The antibody fragment in this story covers a patch of β-strands, along with the loops and helices at their edges, on a thiol-disulfide isomerase from Tsukamurella. The surface mixes exposed backbone, acidic side chains and a cluster of hydrophobic ones. Every structure here, and every gain, loss or tie in binding, is a computational estimate and has not been measured.

The target sequence is: MAVITLLTREGCGMCARAHDELTALRAEVPFDYEQVDVDAPGNTELRGEYGDMLPVVLLDGSTHSYWEVDVRRLRADLAT

The starting heavy and light variable domains are: VH: QVQLQQPGTDLVKPGASVKLSCKASGYTFTKYLMHWVKQRPGQGLEWIGNILPKIGLVNQNEKFKNKATLTVDKSSSTAYMHLSSLTSEDSAVYYCAIDYYDTTYWGQGTTLTVSS VL: DIVMTQSQKFMSTSVGDRVSVTCKASQNINYELAWYQQKPGQSPKALIYSTSNRHSGVPDRFTGSGSGTDFTLTISDVQSEDLTEYFCEQKYSPLSTFGGGTKLEIK

Co-folded model of the target and the binder:
Amino acid sequence: MAVITLLTREGCGMCARAHDELTALRAEVPFDYEQVDVDAPGNTELRGEYGDMLPVVLLDGSTHSYWEVDVRRLRADLAT
Amino acid sequence: QVQLQQPGTDLVKPGASVKLSCKASGYTFTKYLMHWVKQRPGQGLEWIGNILPKIGLVNQNEKFKNKATLTVDKSSSTAYMHLSSLTSEDSAVYYCAIDYYDTTYWGQGTTLTVSS
Amino acid sequence: DIVMTQSQKFMSTSVGDRVSVTCKASQNINYELAWYQQKPGQSPKALIYSTSNRHSGVPDRFTGSGSGTDFTLTISDVQSEDLTEYFCEQKYSPLSTFGGGTKLEIK
């Protein structure tokens, strides 16, 4: 089963929408779902890499989209 | 079968450090957050943090930011938690856990005793 | 941080009874709430995910309900092995938190 990881930040409205979209999609298509707060202690270097592009969606640990959930492409990739 | 293997006990002196291990099998180690949870004797469960092994991203309870450091060794599918400046308050059972197919799998826990 | 409150630390019940364990979140967590059972000397065991979905092998007498901030684990026809401790956990935030636990005891 695929794993979707949402990179997120507290107070990020687009991140909250992405979370809602992914949890809604999970009712239709099976995947494991995880979240990471880019501002957590220990993420200083990775915050620099991802922090300006939130939300970031990872599929099995690899970047799938920035700024949004690419629902159409994500559905296609989850179907394979 | 998903399995999380932890040593049963560890005994350390105050002021020392310890590195607790959690060896994973039965799933793709790098794809899933590995969680760590503390439980003091007779107390509830306290979430410490987690780590995504593929990238090294962490989530961490602010209470533990100067106490616990989470790392992994991808080649051995092993997660580690380093605890520093140990006091009697760190005496607890420490669990590793993962969420896999909507089920949470728990290690058997390591009982850490900090004793003078 | 999202605070999870299990207001009763202890609850008395009898075998065959129906008992409800409550869990309250300090903010809306939608349906992202899990329940665990823990017997003395053992690691926690997953019972319920996403508020109401039973894990494989969990008896039908365990039912989860609620949404938003108010959640309930109901045990109908309580068995002697059910007289142990239950924890809720919110998975809404990347920073997960547990309730303080509720111990079911014989009346």
């Amino acid at each position: 089963m695929a794993v979707i990881t949402l990179l997120t930040r507290e107070g990020c409205g687009m991140c909250a929408r992405a979370h809602d979209e992914l949890t809604a999609l999970r009712a239709e298509v099976p995947f494991d779902y995880e979240q990471v707060d880019v501002d957590a202690p220990g993420n200083t270097e990775l915050r620099g890499e991802y922090g300006d592009m939130l939300p970031v969606v990872l599929l099995d640990g690899s970047t799938h989209s920035y700024w949004e959930v690419d629902v159409r492409r994500l559905r296609a990739d989850l179907a394979t | 079968q998903v399995q999380l293997q932890q040593p049963g006990t560890d005994l350390v002196k105050p002021g020392a450090s310890v590195k607790l291990s959690c060896k994973a099998s039965g799933y793709t180690f790098t794809k899933y957050l590995m969680h760590w949870v503390k439980q003091r004797p007779g107390q509830g469960l306290e979430w410490i943090g987690n780590i995504l092994p593929k990238i090294g991203l962490v989530n961490q309870n602010e209470k533990f930011k100067n106490k616990a450091t989470l790392t992994v060794d991808k080649s051995s599918s092993t997660a580690y938690m380093h605890l520093s400046s140990l006091t009697s308050e760190d005496s607890a059972v420490y669990y590793c856990a993962i969420d896999y197919y909507d089920t949470t799998y728990w290690g058997q826990g390591t009982t850490l005793t900090v004793s003078s | 941080d999202i605070v999870m409150t299990q207001s009763q630390k202890f609850m008395s019940t009898s075998v065959g009874d129906r008992v409800s364990v409550t869990c309250k979140a300090s903010q809306n967590i939608n349906y992202e709430l899990a329940w665990y059972q823990q017997k003395p000397g053992q690691s926690p065991k997953a019972l319920i995910y996403s508020t109401s979905n039973r894990h494989s092998g969990v008896p039908d007498r365990f039912t989860g309900s609620g949404s938003g901030t108010d959640f309930t684990l109901t045990i109908s026809d309580v068995q002697s092995e059910d007289l142990t401790e239950y924890f809720c956990e919110q998975k809404y935030s990347p920073l997960s938190t547990f309730g303080g636990g509720t111990k079911l005891e014989i009346k």

Binder residues carry H: or L: for the heavy or light chain, and target residues have no prefix. Numbering runs sequentially along each chain, with no antibody scheme applied. Each step makes one or two swaps in the parent sequence, meaning the best design so far.

If H:Leu52Met were built, would it beat the parent sequence? Probably not; it is predicted to fall far short. This CDR-H2 leucine only grazes Thr5, Glu34 and Leu58, while methionine rests against Gly61. Nearby, H:Leu33 loses its backbone hydrogen bond to Glu34, and H:Asp99 ends up close to that like-charged residue. The longer side chain may unsettle the fit along the strand.

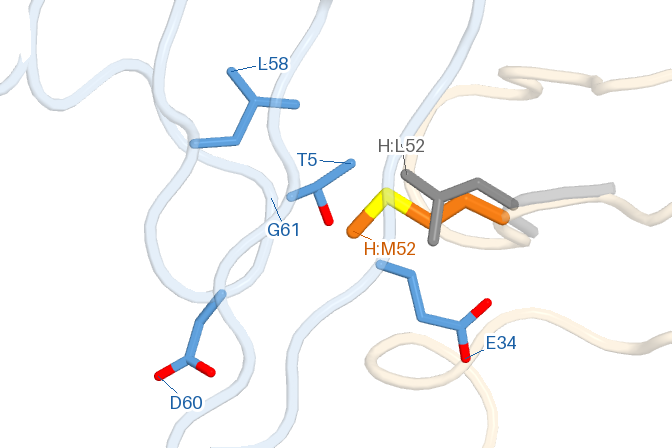
H:Leu52Met near Thr5, Glu34, Leu58, Asp60 and Gly61, with the old side chain in gray, the new one in orange and target residues in blue. These views use one predicted model apiece and draw its polar contacts as dashes; the text goes by what most predictions agree on, which may be fewer bonds.

Do H:Gly56Pro and L:Ser93Thr together affect binding? They seem to: predicted binding weakens sharply. The CDR-H2 glycine lightly touches Asn43 and Leu46, and the CDR-L3 serine brushes Gln35, but the variant cannot be placed reliably. Proline might deny the loop a shape that glycine allows, though either swap could be responsible.

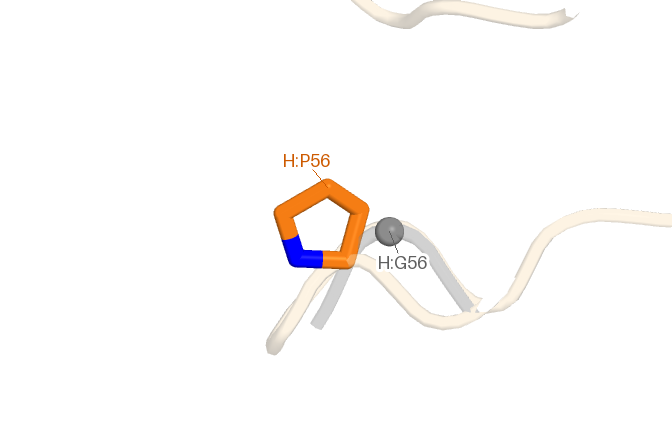
H:Gly56Pro, with no target residue close enough to be drawn.

Might H:Asn59Val with L:Tyr92His make a weaker binder, or a stronger one? Much weaker, by prediction. In CDR-H2, H:Asn59 hydrogen-bonds to the backbone of Gln35 and Asp37 and lies against Val36. In CDR-L3, the backbone of L:Tyr92 bonds to Gln35. The variant finds no convincing position. Valine has no polar side-chain atoms to offer, a plausible cause that this pair cannot isolate.

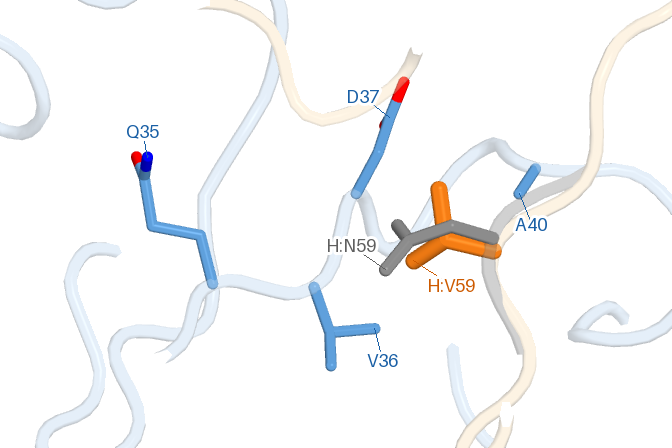
H:Asn59Val laid onto the parent's pose, beside Gln35, Val36, Asp37 and Ala40.

What is the verdict on L:Asn30Thr plus L:Tyr92Phe? Detrimental, the model says. The CDR-L1 asparagine just reaches Asp20, whereas threonine makes no lasting contact. Phenylalanine keeps the backbone bond to Gln35 and adds packing against His19. With so little visibly lost, the contacts do not explain the decline.

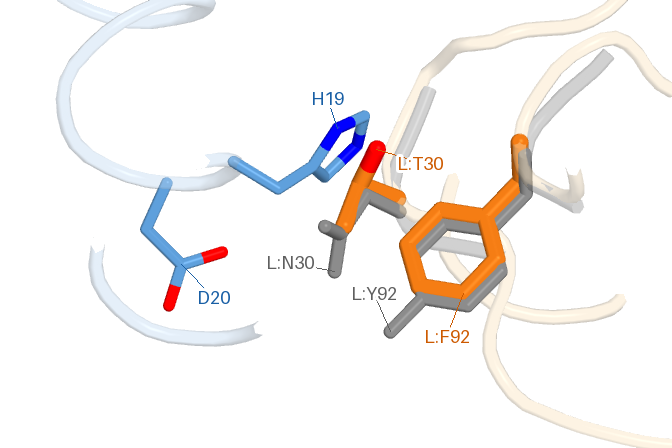
L:Tyr92Phe and L:Asn30Thr, with His19 and Asp20.

Does pairing H:Lys31Glu with H:Leu57Ile compromise binding or help it? It is predicted to compromise it severely. H:Lys31, in CDR-H1, forms a salt bridge with Asp60, bonds to the Met1 backbone and leans on Val3. H:Leu57, in CDR-H2, nestles among Leu7, Val36, Asn43 and Leu46. No dependable complex emerges after the swaps. Glutamate could repel Asp60, and isoleucine's earlier branch could fit poorly.

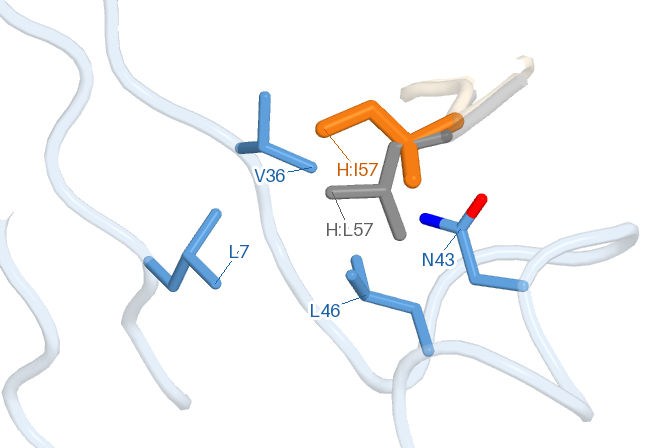
H:Leu57Ile among Leu7, Val36, Asn43 and Leu46.

Can H:Tyr32Leu with H:Leu57Trp out-bind the parent sequence? No, it is expected to fall short. Leucine preserves the CDR-H1 tyrosine's packing on Val3 and Asp32, but drops its hydrogen bond to Asp32. Tryptophan gives up Asn43 and reaches Tyr50 and Leu58, while H:Lys54 loses its hold on Asp60, Gly61 and Ser62. The large ring may displace the loop, though the pairing leaves that open.

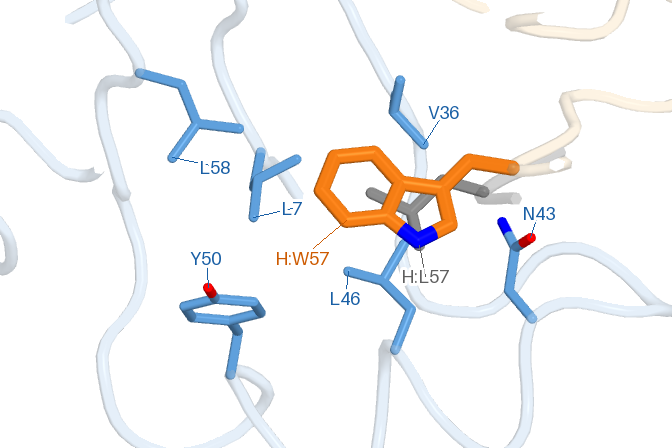
H:Leu57Trp with Leu7, Val36, Asn43, Leu46, Tyr50 and Leu58.

Suppose H:Ile55Val and H:Leu57His were made together: would they beat the parent sequence? Probably not; the prediction is far worse. Both original CDR-H2 side chains press against Leu46, and the variant has no trustworthy binding position. Trimming one and making the other polar presumably leaves this hydrophobic patch poorly matched.

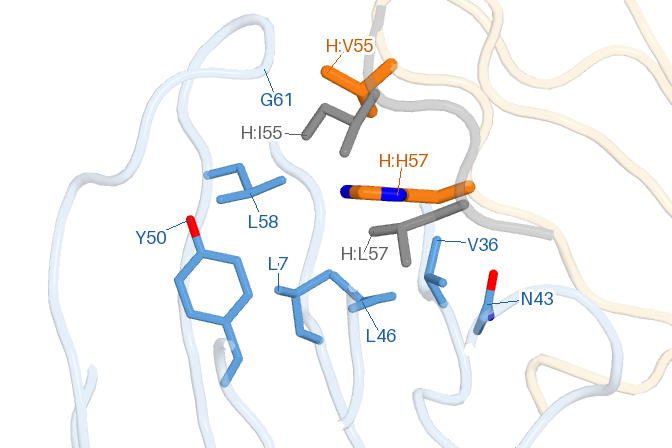
H:Leu57His and H:Ile55Val near Leu7, Val36, Asn43, Leu46, Tyr50, Leu58 and Gly61.

Do H:Leu52His and H:Tyr100Gly change how the binder binds? They seem to: predicted binding improves, and both swaps enter the parent sequence. Histidine only skims Thr5, Leu58 and Gly61, and the CDR-H3 glycine, like the tyrosine, hardly meets Asp32.

More happens around them. H:Ile55 now packs against Leu7 and Leu58, and H:Leu33 against Val36. H:Asp102 loses a salt bridge to Arg26 but escapes the like charge of Asp32, and H:Lys54 gives up its bond to Asp60. The loops may be settling more snugly, but neither swap can take the credit alone.

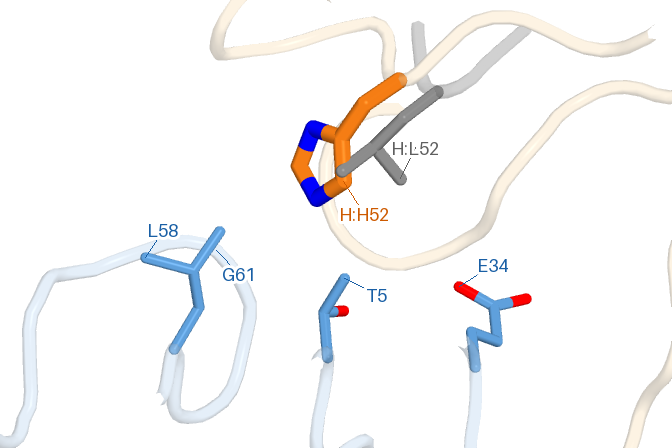
H:Leu52His beside Thr5, Glu34, Leu58 and Gly61.

Would H:Leu57His on its own weaken or strengthen binding? The modelled binder is much weaker. Leucine now touches Tyr50 as well as Leu7, Val36, Asn43 and Leu46, whereas the histidine variant cannot be positioned with any certainty. A flat, polar ring apparently suits this mostly oily pocket badly.

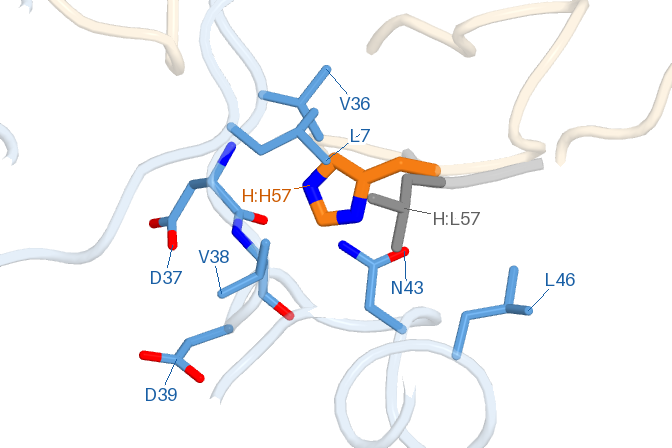
H:Leu57His laid onto the parent's pose, near Leu7, Val36, Asp37, Val38, Asp39, Asn43 and Leu46.

And the verdict on H:Asn59Asp? Strongly detrimental, as computed. Asparagine's bonds to the Gln35 and Asp37 backbone give way to an unresolved complex. Aspartate has nearly the same shape, but it cannot donate a side-chain hydrogen bond and brings negative charge toward Asp37. Valine cannot donate one either, so the amide is probably what matters.

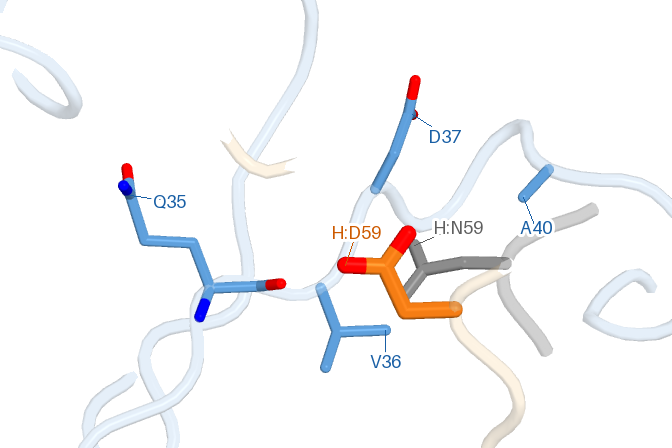
H:Asn59Asp with Gln35, Val36, Asp37 and Ala40.

Do H:Leu33Arg and L:Glu32Lys help or compromise binding? The prediction has them compromising it heavily. H:Leu33, in CDR-H1, lies against Glu34 and Val36 and bonds to Glu34 through its backbone. L:Glu32, in CDR-L1, hydrogen-bonds to His19. With both made positive, no credible arrangement remains. Arginine may be too bulky, and lysine cannot accept a hydrogen bond as glutamate can.

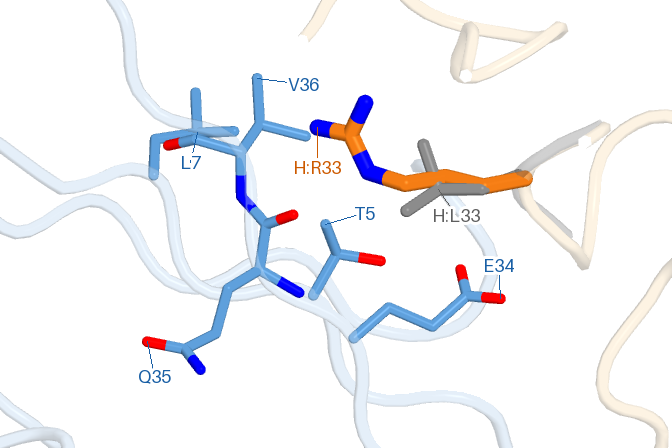
H:Leu33Arg laid onto the parent's pose, beside Thr5, Leu7, Glu34, Gln35 and Val36.

Can H:Leu33Tyr out-bind the parent sequence? No, it trails far behind in the prediction. Leucine's close fit against Glu34 and Val36 is replaced by a complex too uncertain to read. Tyrosine is uncharged, which suggests that bulk may be enough to cause trouble here.

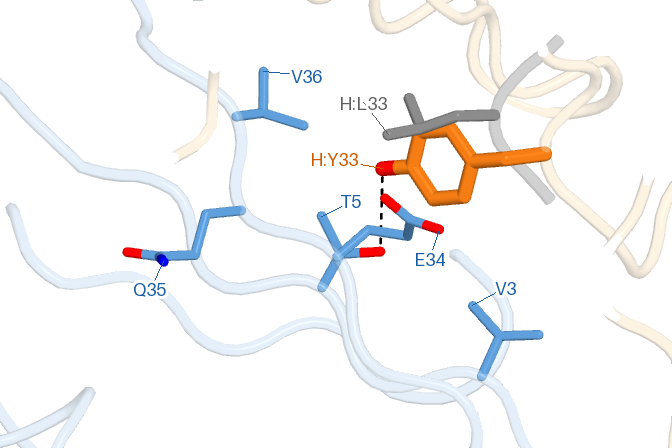
H:Leu33Tyr near Val3, Thr5, Glu34, Gln35 and Val36.

If H:Leu57Ser were built, would it come out ahead? Probably not; its expected binding is far poorer. Of leucine's partners, serine keeps only Leu46. H:Ile55 also lets go of Leu7, H:Leu33 of Val36, and the framework residue H:Lys65 of Pro41. Leucine seems both to fill the pocket and to steady the contacts around it.

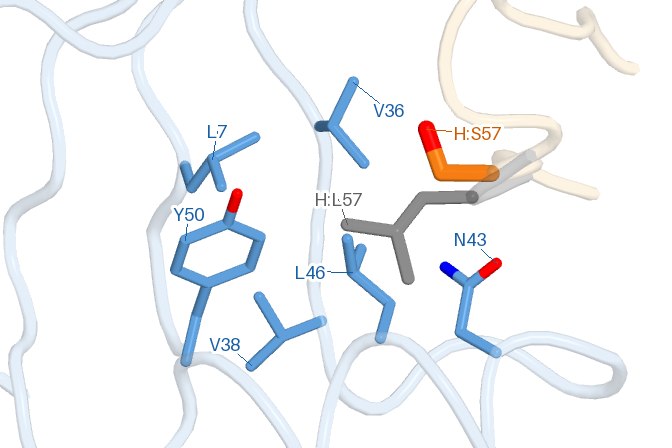
H:Leu57Ser with Leu7, Val36, Val38, Asn43, Leu46 and Tyr50.

Does H:Tyr101Met affect binding? It seems to: modelled binding improves, and the swap is carried forward. This CDR-H3 tyrosine rests against Met1 and makes a backbone hydrogen bond to Asp32. Methionine keeps the bond and loses the packing. The ring is evidently dispensable, but the contacts do not reveal why methionine does better.

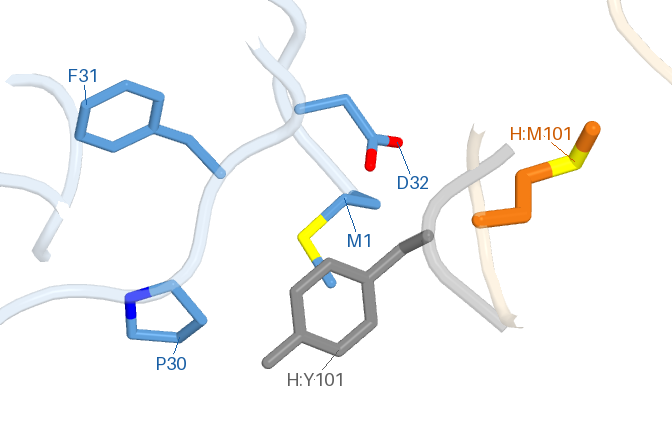
H:Tyr101Met near Met1, Pro30, Phe31 and Asp32.

Might H:His52Leu with H:Gly100Tyr, restoring both starting residues, make the binder weaker or stronger? Weaker, by prediction. Both positions stay at the fringe of contact. H:Asp102 regains its salt bridge to Arg26, but H:Ile55 comes off Leu58. This fits the idea that the histidine and glycine pair helps indirectly through hydrophobic packing, though it still does not separate the two.

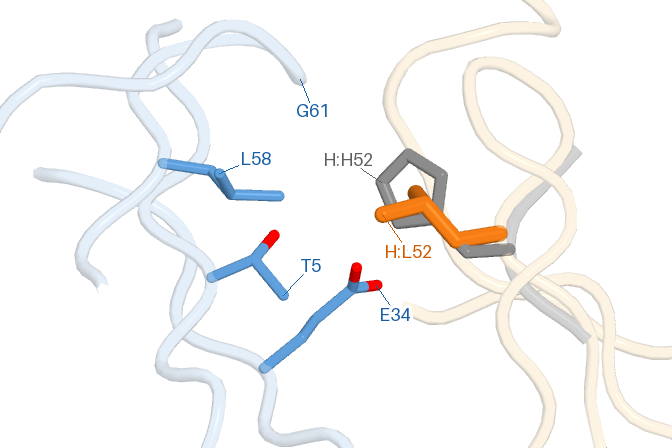
H:His52Leu beside Thr5, Glu34, Leu58 and Gly61.

What is the verdict on H:Leu33Arg alone? Highly detrimental in the model. Arginine forms a salt bridge with Glu34, but leucine's packing and backbone bond there disappear. The binder shifts, and H:Lys31 loses contact with Met1, Val3 and Asp60. As with tyrosine, the larger side chain seems incompatible with the original fit, even with a favorable charge.

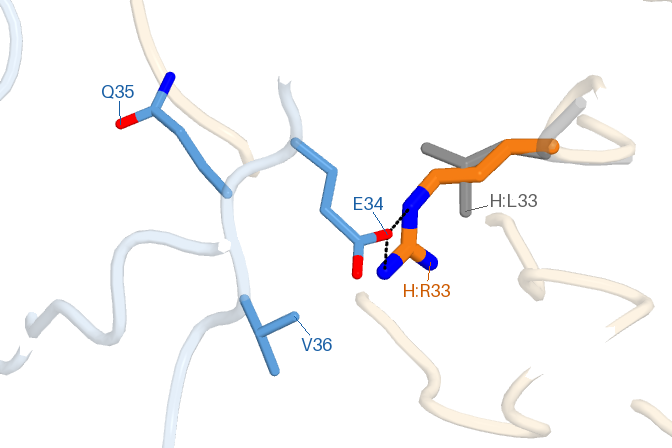
H:Leu33Arg with Glu34, Gln35 and Val36, the old binder laid onto the new pose.

Does H:Ile55Met with L:Pro94Leu compromise binding or improve it? It compromises predicted binding substantially. Methionine keeps Leu58 but trades Leu7 for Tyr50. In CDR-L3, proline sits against Gln35 and Asp37, while leucine holds only Gln35. The hydrogen bonds from L:Glu32 to His19 and from L:Tyr92 to Gln35 also vanish. Losing proline's rigidity may loosen the light chain's grip, though methionine could contribute too.

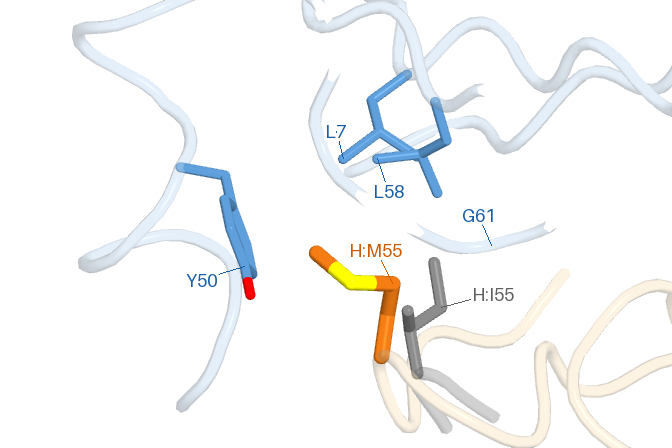
H:Ile55Met near Leu7, Tyr50, Leu58 and Gly61.

Can H:Tyr32Gln out-bind the parent sequence? No, the two roughly tie in the prediction, so tyrosine stays. Glutamine still meets Val3 but gives up both the packing and the hydrogen bond at Asp32. H:Met101 picks up contacts with Met1 and Pro30, which may compensate.

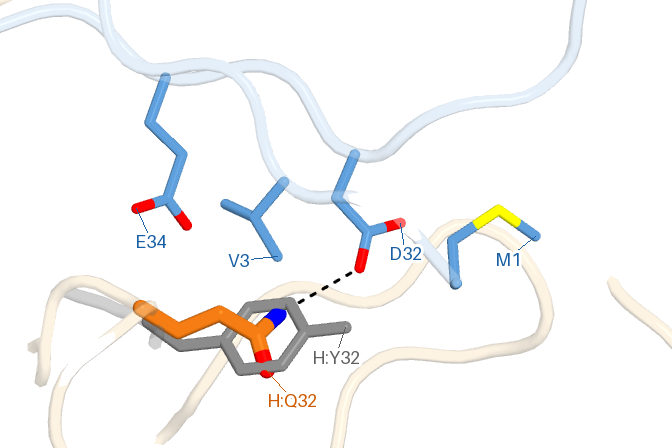
H:Tyr32Gln with Met1, Val3, Asp32 and Glu34.

The best design overall carries H:Leu52His, H:Tyr100Gly and H:Tyr101Met. It is predicted to bind far better than the starting antibody, and its interface is modelled with confidence.

Its sequence is: VH: QVQLQQPGTDLVKPGASVKLSCKASGYTFTKYLMHWVKQRPGQGLEWIGNIHPKIGLVNQNEKFKNKATLTVDKSSSTAYMHLSSLTSEDSAVYYCAIDGMDTTYWGQGTTLTVSS VL: DIVMTQSQKFMSTSVGDRVSVTCKASQNINYELAWYQQKPGQSPKALIYSTSNRHSGVPDRFTGSGSGTDFTLTISDVQSEDLTEYFCEQKYSPLSTFGGGTKLEIK

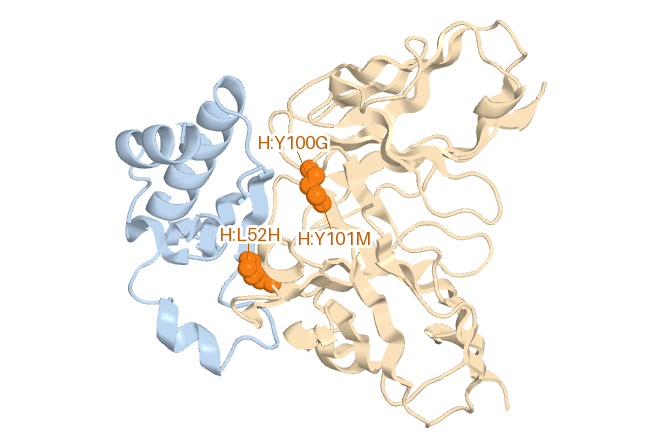
The final complex, with the target in pale blue, the binder in pale orange and the side chains that differ from the start as orange spheres.

So what does this target want? The predictions favor a medium-sized hydrophobic side chain, leucine, at H:57, filling the pocket of Leu7, Val36, Asn43, Leu46 and Tyr50, with H:Ile55 alongside on Leu7 and Leu58. Along the strand, they favor a compact leucine at H:33 against Glu34 and a neutral amide at H:59 for the backbone of Gln35 and Asp37. Positive H:Lys31 at Asp60, negative L:Glu32 at His19, and L:Tyr92 and L:Pro94 at Gln35 complete the grip, though these were changed only in pairs.

The computed gains come from lightly engaged side chains: histidine at H:52 together with glycine at H:100, and methionine at H:101. H:32 tolerates glutamine. The models argue against small or polar residues at H:57, bulky ones at H:33, an acid at H:59 and methionine at H:52, and against any new salt bridge that costs the close fit along the strand.